The target is a DOPA 4,5-dioxygenase family protein from Acidocella sp.

Target sequence: MDCSDITSYHAHIYFRDEAERGRARDLREQIAARFCVQMGRWHDKPVGPHAAGMYQVAFEVALFARFVPWLMLNRQDLVVFLHPNTLMPRRDHETHAVWMGDRLPLCNLEQLDEKIEPNQREVVVPNVGPGVKWP

Starting nanobody, numbered sequentially along the chain: QVQLQESGGGLVQPGGSLRLSCAASGSSFTFEAIGWYRQVPGKERELVATINDDGREIFADSARGRFTISRGNAKNTVYLQMNNLKPEDTAVYYCWSAYYGFDTRSTWGQGTQVTVSS

Every structure and effect described here is computed, and none comes from a binding measurement.

Q: Binder Asp53, in CDR2, forms a salt bridge with the target's Arg41. Which way, if any, does changing aspartate 53 to glutamate move predicted binding?

A: It stays about level, so the starting sequence remains the working design. Glu53 keeps the bridge and packs against Arg41. The binder's Tyr37 gains contact with target Val125, while its Glu32 loses a bridge to Arg41. Either acid seems to serve at 53.

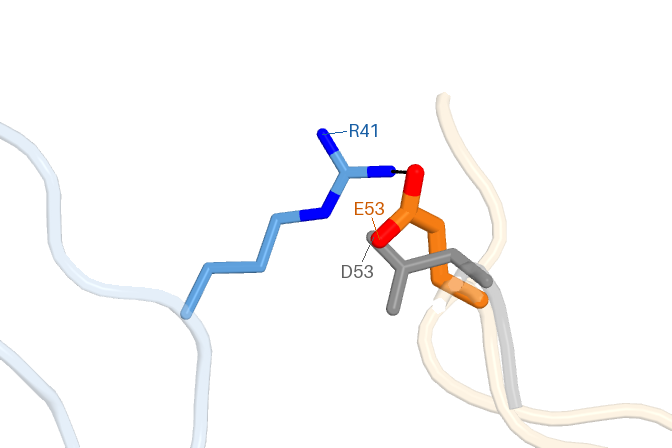
Aspartate 53 to glutamate beside target Arg41, with the old side chain gray, the new one orange and target residues blue. Throughout, dashed lines are the polar contacts of just the one model drawn; the text counts only contacts that most of the models share.

Q: Binder Arg56, in CDR2, rests on target Trp134, and Phe102, in CDR3, lies against the target's Gly48, Pro49, Asn108, Gln111 and Leu112. How does a candidate with arginine 56 to glutamate and phenylalanine 102 to glycine fare?

A: It is predicted to fare far worse, with no reliable pose. Glycine removes a ring that fills a broad patch, a plausible cause, though the charge reversal at 56 cannot be separated from it here.

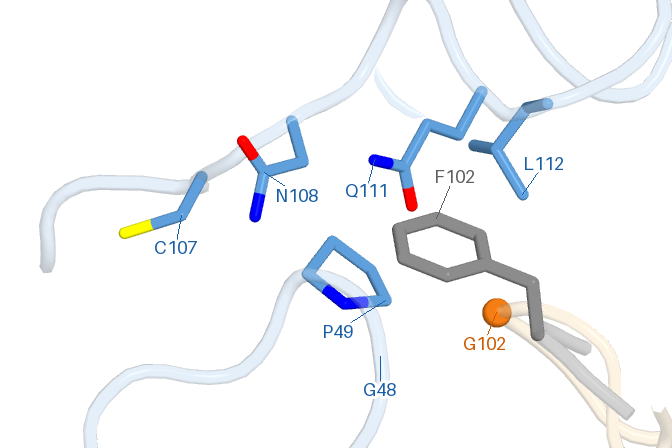
Phenylalanine 102 to glycine, with target Gly48, Pro49, Asn108, Gln111 and Leu112.

Q: Binder Ile58, in CDR2, touches target Asn127, and Arg105, in CDR3, pairs with target Asp113. How tightly is the nanobody expected to bind with isoleucine 58 to leucine and arginine 105 to valine?

A: More weakly than the working design, and its placement becomes uncertain. Valine cannot form the salt bridge, and leucine branches differently from isoleucine. Either could contribute.

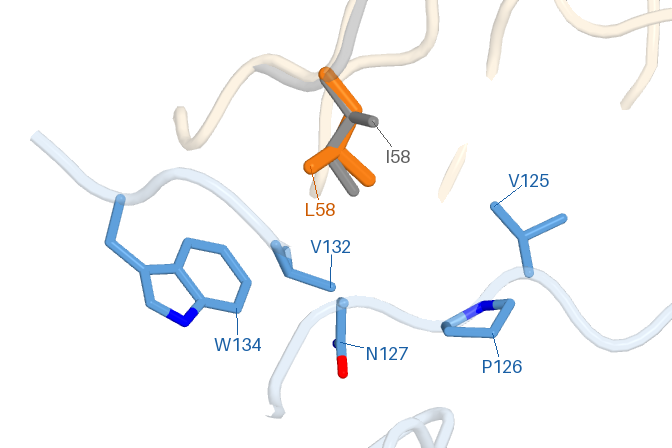
Isoleucine 58 to leucine, laid onto the earlier design's pose near target Val125, Asn127 and Trp134.

Q: Binder Glu32, in CDR1, bridges to target Arg41, while Phe102 covers the target patch around Pro49 and Leu112. Do glutamate 32 to tryptophan and phenylalanine 102 to threonine strengthen or weaken the modelled complex?

A: They weaken it greatly, leaving no dependable pose. An ion pair and an aromatic surface disappear together, so neither can take the blame alone.

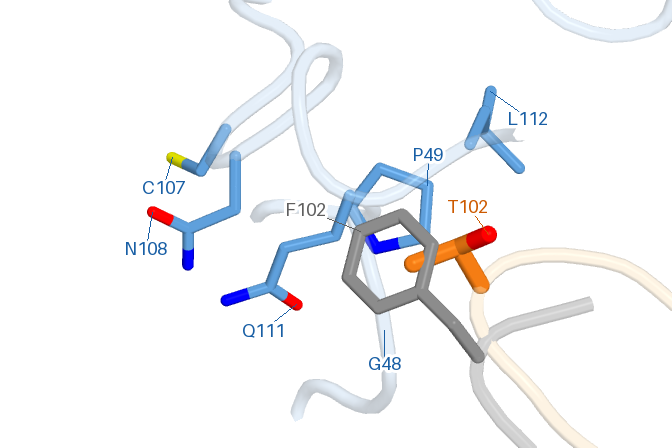
Phenylalanine 102 to threonine, with target Gly48, Pro49, Gln111 and Leu112.

Q: Is arginine 105 to tyrosine, at the binder residue paired with target Asp113, a predicted downgrade?

A: Yes, a downgrade. Tyr105 only grazes the target's Pro89, Leu112, Asp113, Ile116 and Gln120. The binder's Glu32 also loses its bridge to target Arg41, and its framework Arg64 leaves the similarly charged target Lys133. A neutral ring apparently makes a poor substitute for a positive charge facing an aspartate.

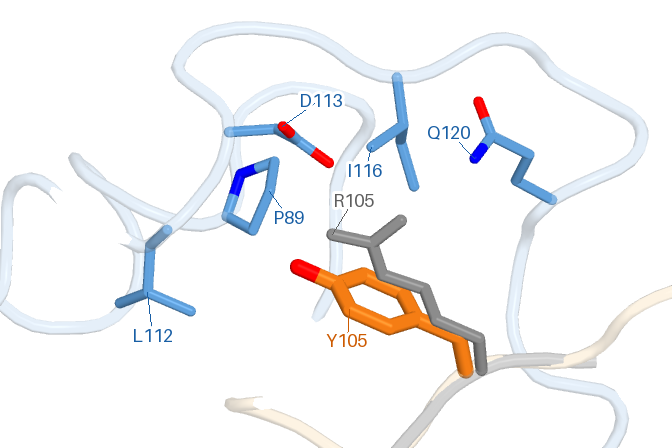
Arginine 105 to tyrosine among target Pro89, Leu112, Asp113, Ile116 and Gln120.

Q: Binder Phe31, in CDR1, hydrogen bonds through its backbone to target Arg41. Where does phenylalanine 31 to arginine take predicted binding?

A: It stays roughly put, and the working design is unchanged. The bond survives, as suits a contact that needs no particular side chain. Elsewhere, binder Arg105 gains contact with target Gln120, while Thr104 loses a hydrogen bond to target Gln56 and Ser106 stops packing against target Glu122.

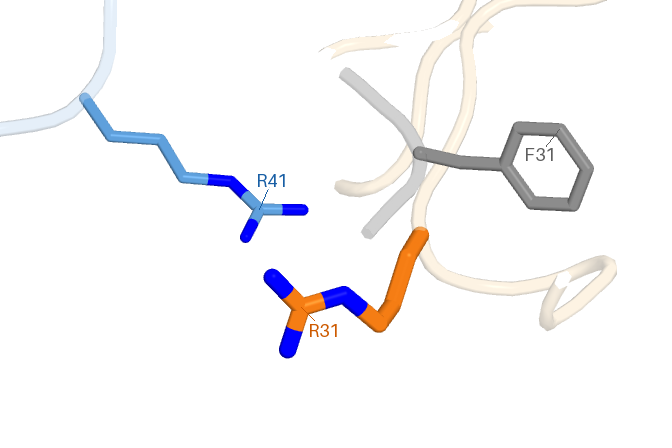
Phenylalanine 31 to arginine beside target Arg41.

Q: Binder Ser106, in CDR3, sits against target Glu122 and hydrogen bonds to the backbone of target Val123, while Arg56 rests on target Trp134. How does arginine 56 to tyrosine with serine 106 to leucine compare with the working design?

A: It fares much worse in the prediction, and no convincing pose emerges. Leucine adds bulk and removes a hydroxyl close to the target's backbone, which could explain the loss, although Tyr56 may share in it.

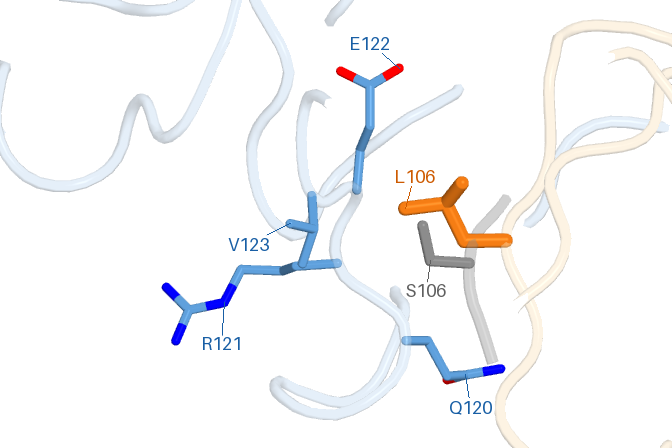
Serine 106 to leucine, with target Gln120, Arg121, Glu122 and Val123.

Q: Binder Phe102 spreads over the target's Gly48, Pro49, Asn108, Gln111 and Leu112. How is a candidate with only phenylalanine 102 to serine expected to bind?

A: Far more weakly, with no trustworthy placement. This single mutation shows that changing 102 is enough to undo the modelled interface. A small polar side chain probably leaves bare the surface that the ring covered.

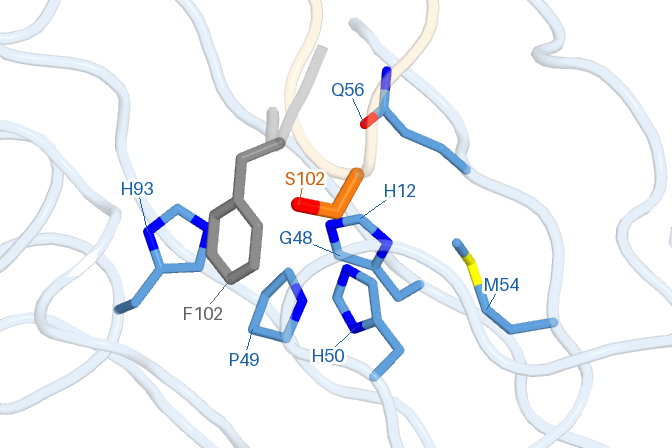
Phenylalanine 102 to serine, laid onto the earlier design's pose near target Gly48, Pro49, His50 and Gln56.

Q: Does serine 106 to glutamate, at the binder position touching target Glu122 and Val123, strengthen or weaken the predicted complex?

A: It weakens it sharply, and the pose is unresolved. Like leucine, glutamate may be too large for this spot. Its negative charge beside Glu122 could add to the trouble.

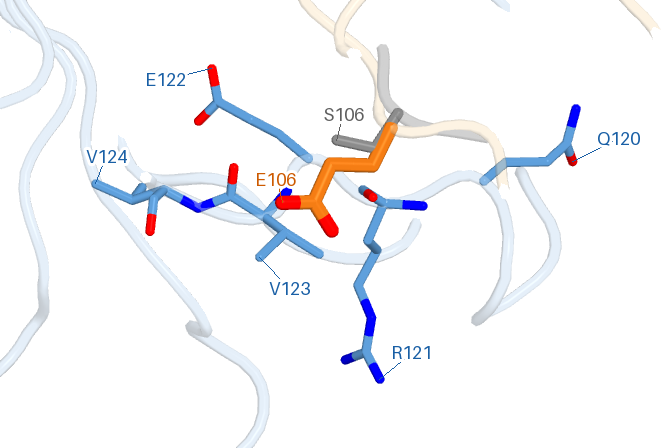
Serine 106 to glutamate, laid onto the earlier design's pose along target Gln120 to Val124.

Q: Binder Phe31 makes a backbone bond to target Arg41, and Phe102 covers the target's Pro49 and Leu112 patch. Do phenylalanine 31 to aspartate and phenylalanine 102 to leucine amount to a predicted downgrade?

A: Yes, a large one, with no reliable pose. Position 31 tolerated arginine, so suspicion falls on 102, where greasiness without a flat ring may be insufficient. Asp31 is untested alone, however.

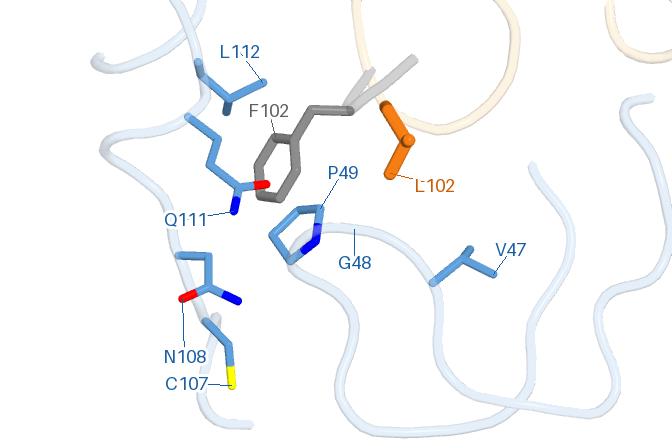
Phenylalanine 102 to leucine, with target Val47, Gly48, Pro49, Gln111 and Leu112.

Q: Binder Ala98, in CDR3, just brushes target Gln38. In what direction, if any, does alanine 98 to glutamine move computed binding?

A: Upward, and this candidate becomes the working design. Gln98 packs against target Glu122 and hydrogen bonds to the backbone of target Val123. The longer side chain and its amide probably reach partners that alanine cannot.

Other contacts shift too. Binder Glu32 bonds to target Gln38, Tyr100 meets target Arg41, and Arg105 meets target Gln120. Binder Phe31 and Glu32 release Arg41, and Thr104 loses its bond to target Gln56.

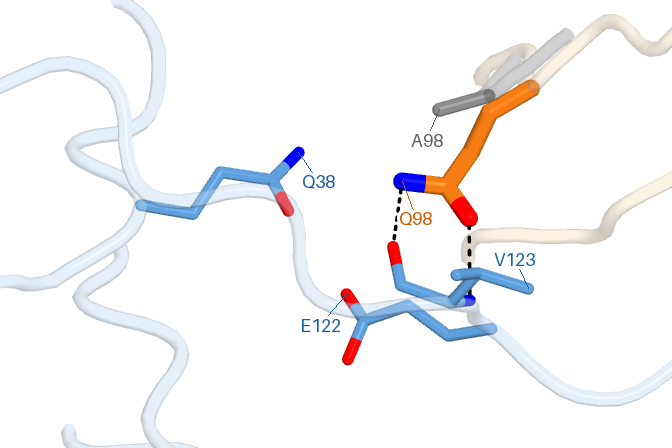
Alanine 98 to glutamine, with target Gln38, Glu122 and Val123.

Q: Binder Ser106 now makes a backbone-to-backbone bond with target Gln120 and another bond to the backbone of target Arg121. Phe59, in CDR2, touches target Pro135. How do phenylalanine 59 to tryptophan and serine 106 to arginine fare?

A: Far worse, by prediction. Trp59 finds no lasting contact. Arg106 forms a salt bridge with target Glu122, but both earlier bonds vanish, and binder Gln98 trades target Glu122 and Val123 for Gln38. The new charge pair may come at the expense of a close backbone fit, though Trp59 could matter too.

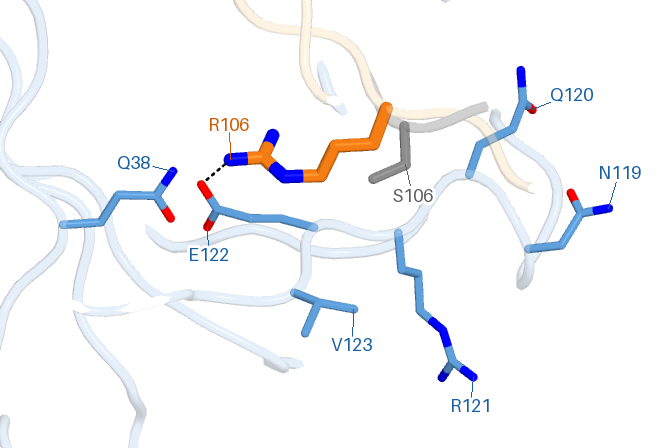
Serine 106 to arginine, with target Gln38, Gln120, Arg121, Glu122 and Val123.

Q: Binder Arg56 rests on target Trp134 and bonds to the backbone of target Asn127, while Thr104, in CDR3, packs against target Glu122. How is a candidate with arginine 56 to glutamate and threonine 104 to asparagine expected to bind?

A: More tightly, and both mutations join Gln98 in the working design. Glu56 makes no steady contact, whereas Asn104 keeps the packing and hydrogen bonds to the target's His10, Gln56 and Glu122. Binder Arg105 adds contact with target Ile116, while Glu32 and Tyr100 lose target Gln38 and Arg41, respectively. An amide that both donates and accepts hydrogen bonds suits this polar cluster, but neither mutation is tested alone.

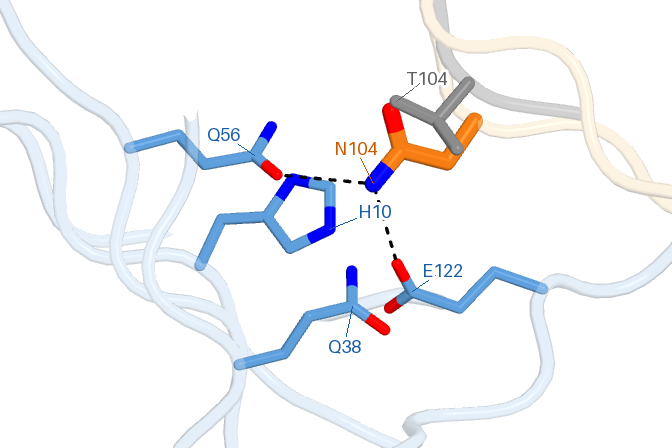
Threonine 104 to asparagine, with target His10, Gln38, Gln56 and Glu122.

Q: Binder Ser106 bonds to the backbones of target Gln120 and Arg121. Does serine 106 to threonine strengthen or weaken the modelled complex?

A: It weakens it greatly. Thr106 keeps the Arg121 bond and packs against target Arg121 and Glu122, but the Gln120 bond goes. Binder Gln98 and Asn104 both lose hold of Glu122. Even one extra methyl group seems to crowd this site.

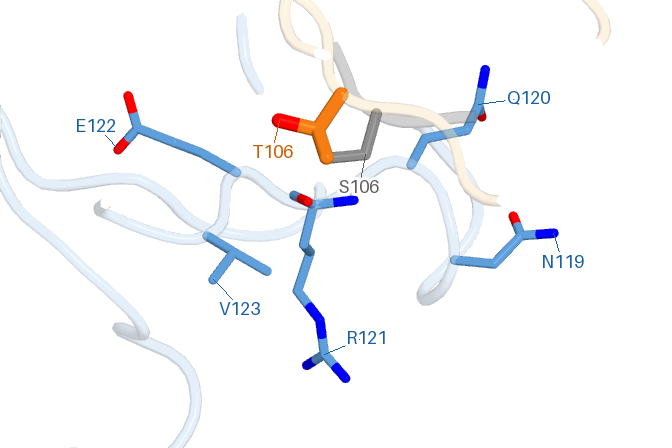
Serine 106 to threonine alongside target Asn119 to Val123.

Q: Binder Asp103, in CDR3, leans on target Leu112, and Ser106 holds the target backbone at Gln120 and Arg121. Is aspartate 103 to threonine with serine 106 to threonine a predicted downgrade?

A: Yes, a steep one. Thr103 only skims target Pro89 and Leu112. Thr106 keeps both bonds this time and packs against Gln120, so the contacts do not readily explain a drop this large. Threonine at 106 is already costly alone, leaving the effect of Thr103 unclear.

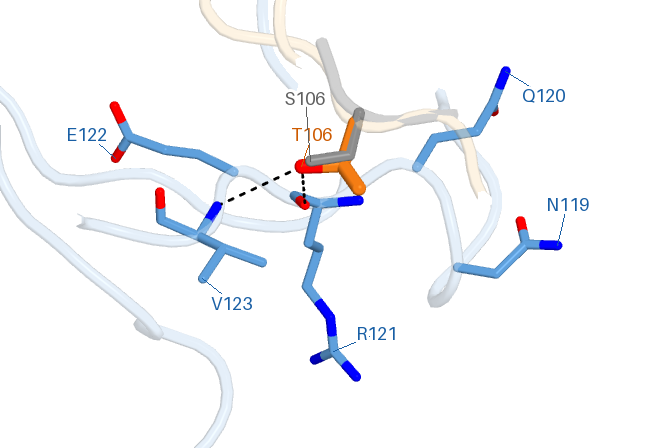
Serine 106 to threonine in the double mutant, alongside target Asn119 to Val123.

The best design overall carries arginine 56 to glutamate, alanine 98 to glutamine and threonine 104 to asparagine. It is predicted to bind far better than the start, with moderate confidence in its interface.

Final sequence: QVQLQESGGGLVQPGGSLRLSCAASGSSFTFEAIGWYRQVPGKERELVATINDDGEEIFADSARGRFTISRGNAKNTVYLQMNNLKPEDTAVYYCWSQYYGFDNRSTWGQGTQVTVSS

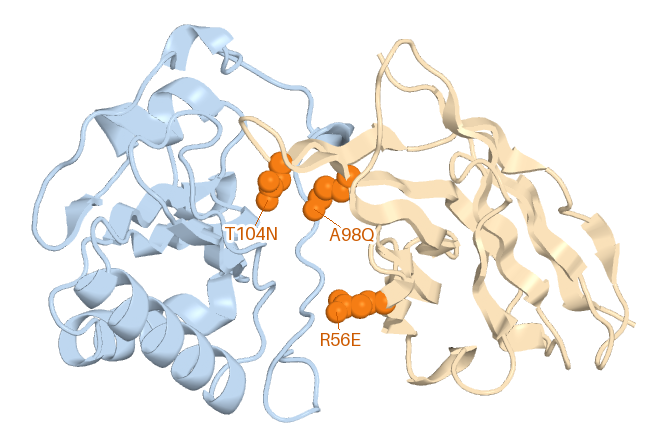
The final complex, with the target pale blue, the binder pale orange and the changed side chains as orange spheres.

For this target, the predictions favor an interface carried mainly by CDR3. They favor phenylalanine at binder position 102 over the target's Pro49 and Leu112 patch, arginine at 105 opposite target Asp113, and a small serine at 106 against the target backbone. Amides suit the area around target Glu122: glutamine at 98 and, with less certainty, asparagine at 104. Binder Tyr37, Trp96 and Trp108 supply aromatic packing on target Val123, though none is varied here. Position 53 accepts either acid opposite target Arg41, and 31 tolerates arginine. The changes to avoid are shrinking Phe102, removing the charge at 105 and enlarging Ser106, even by a methyl group.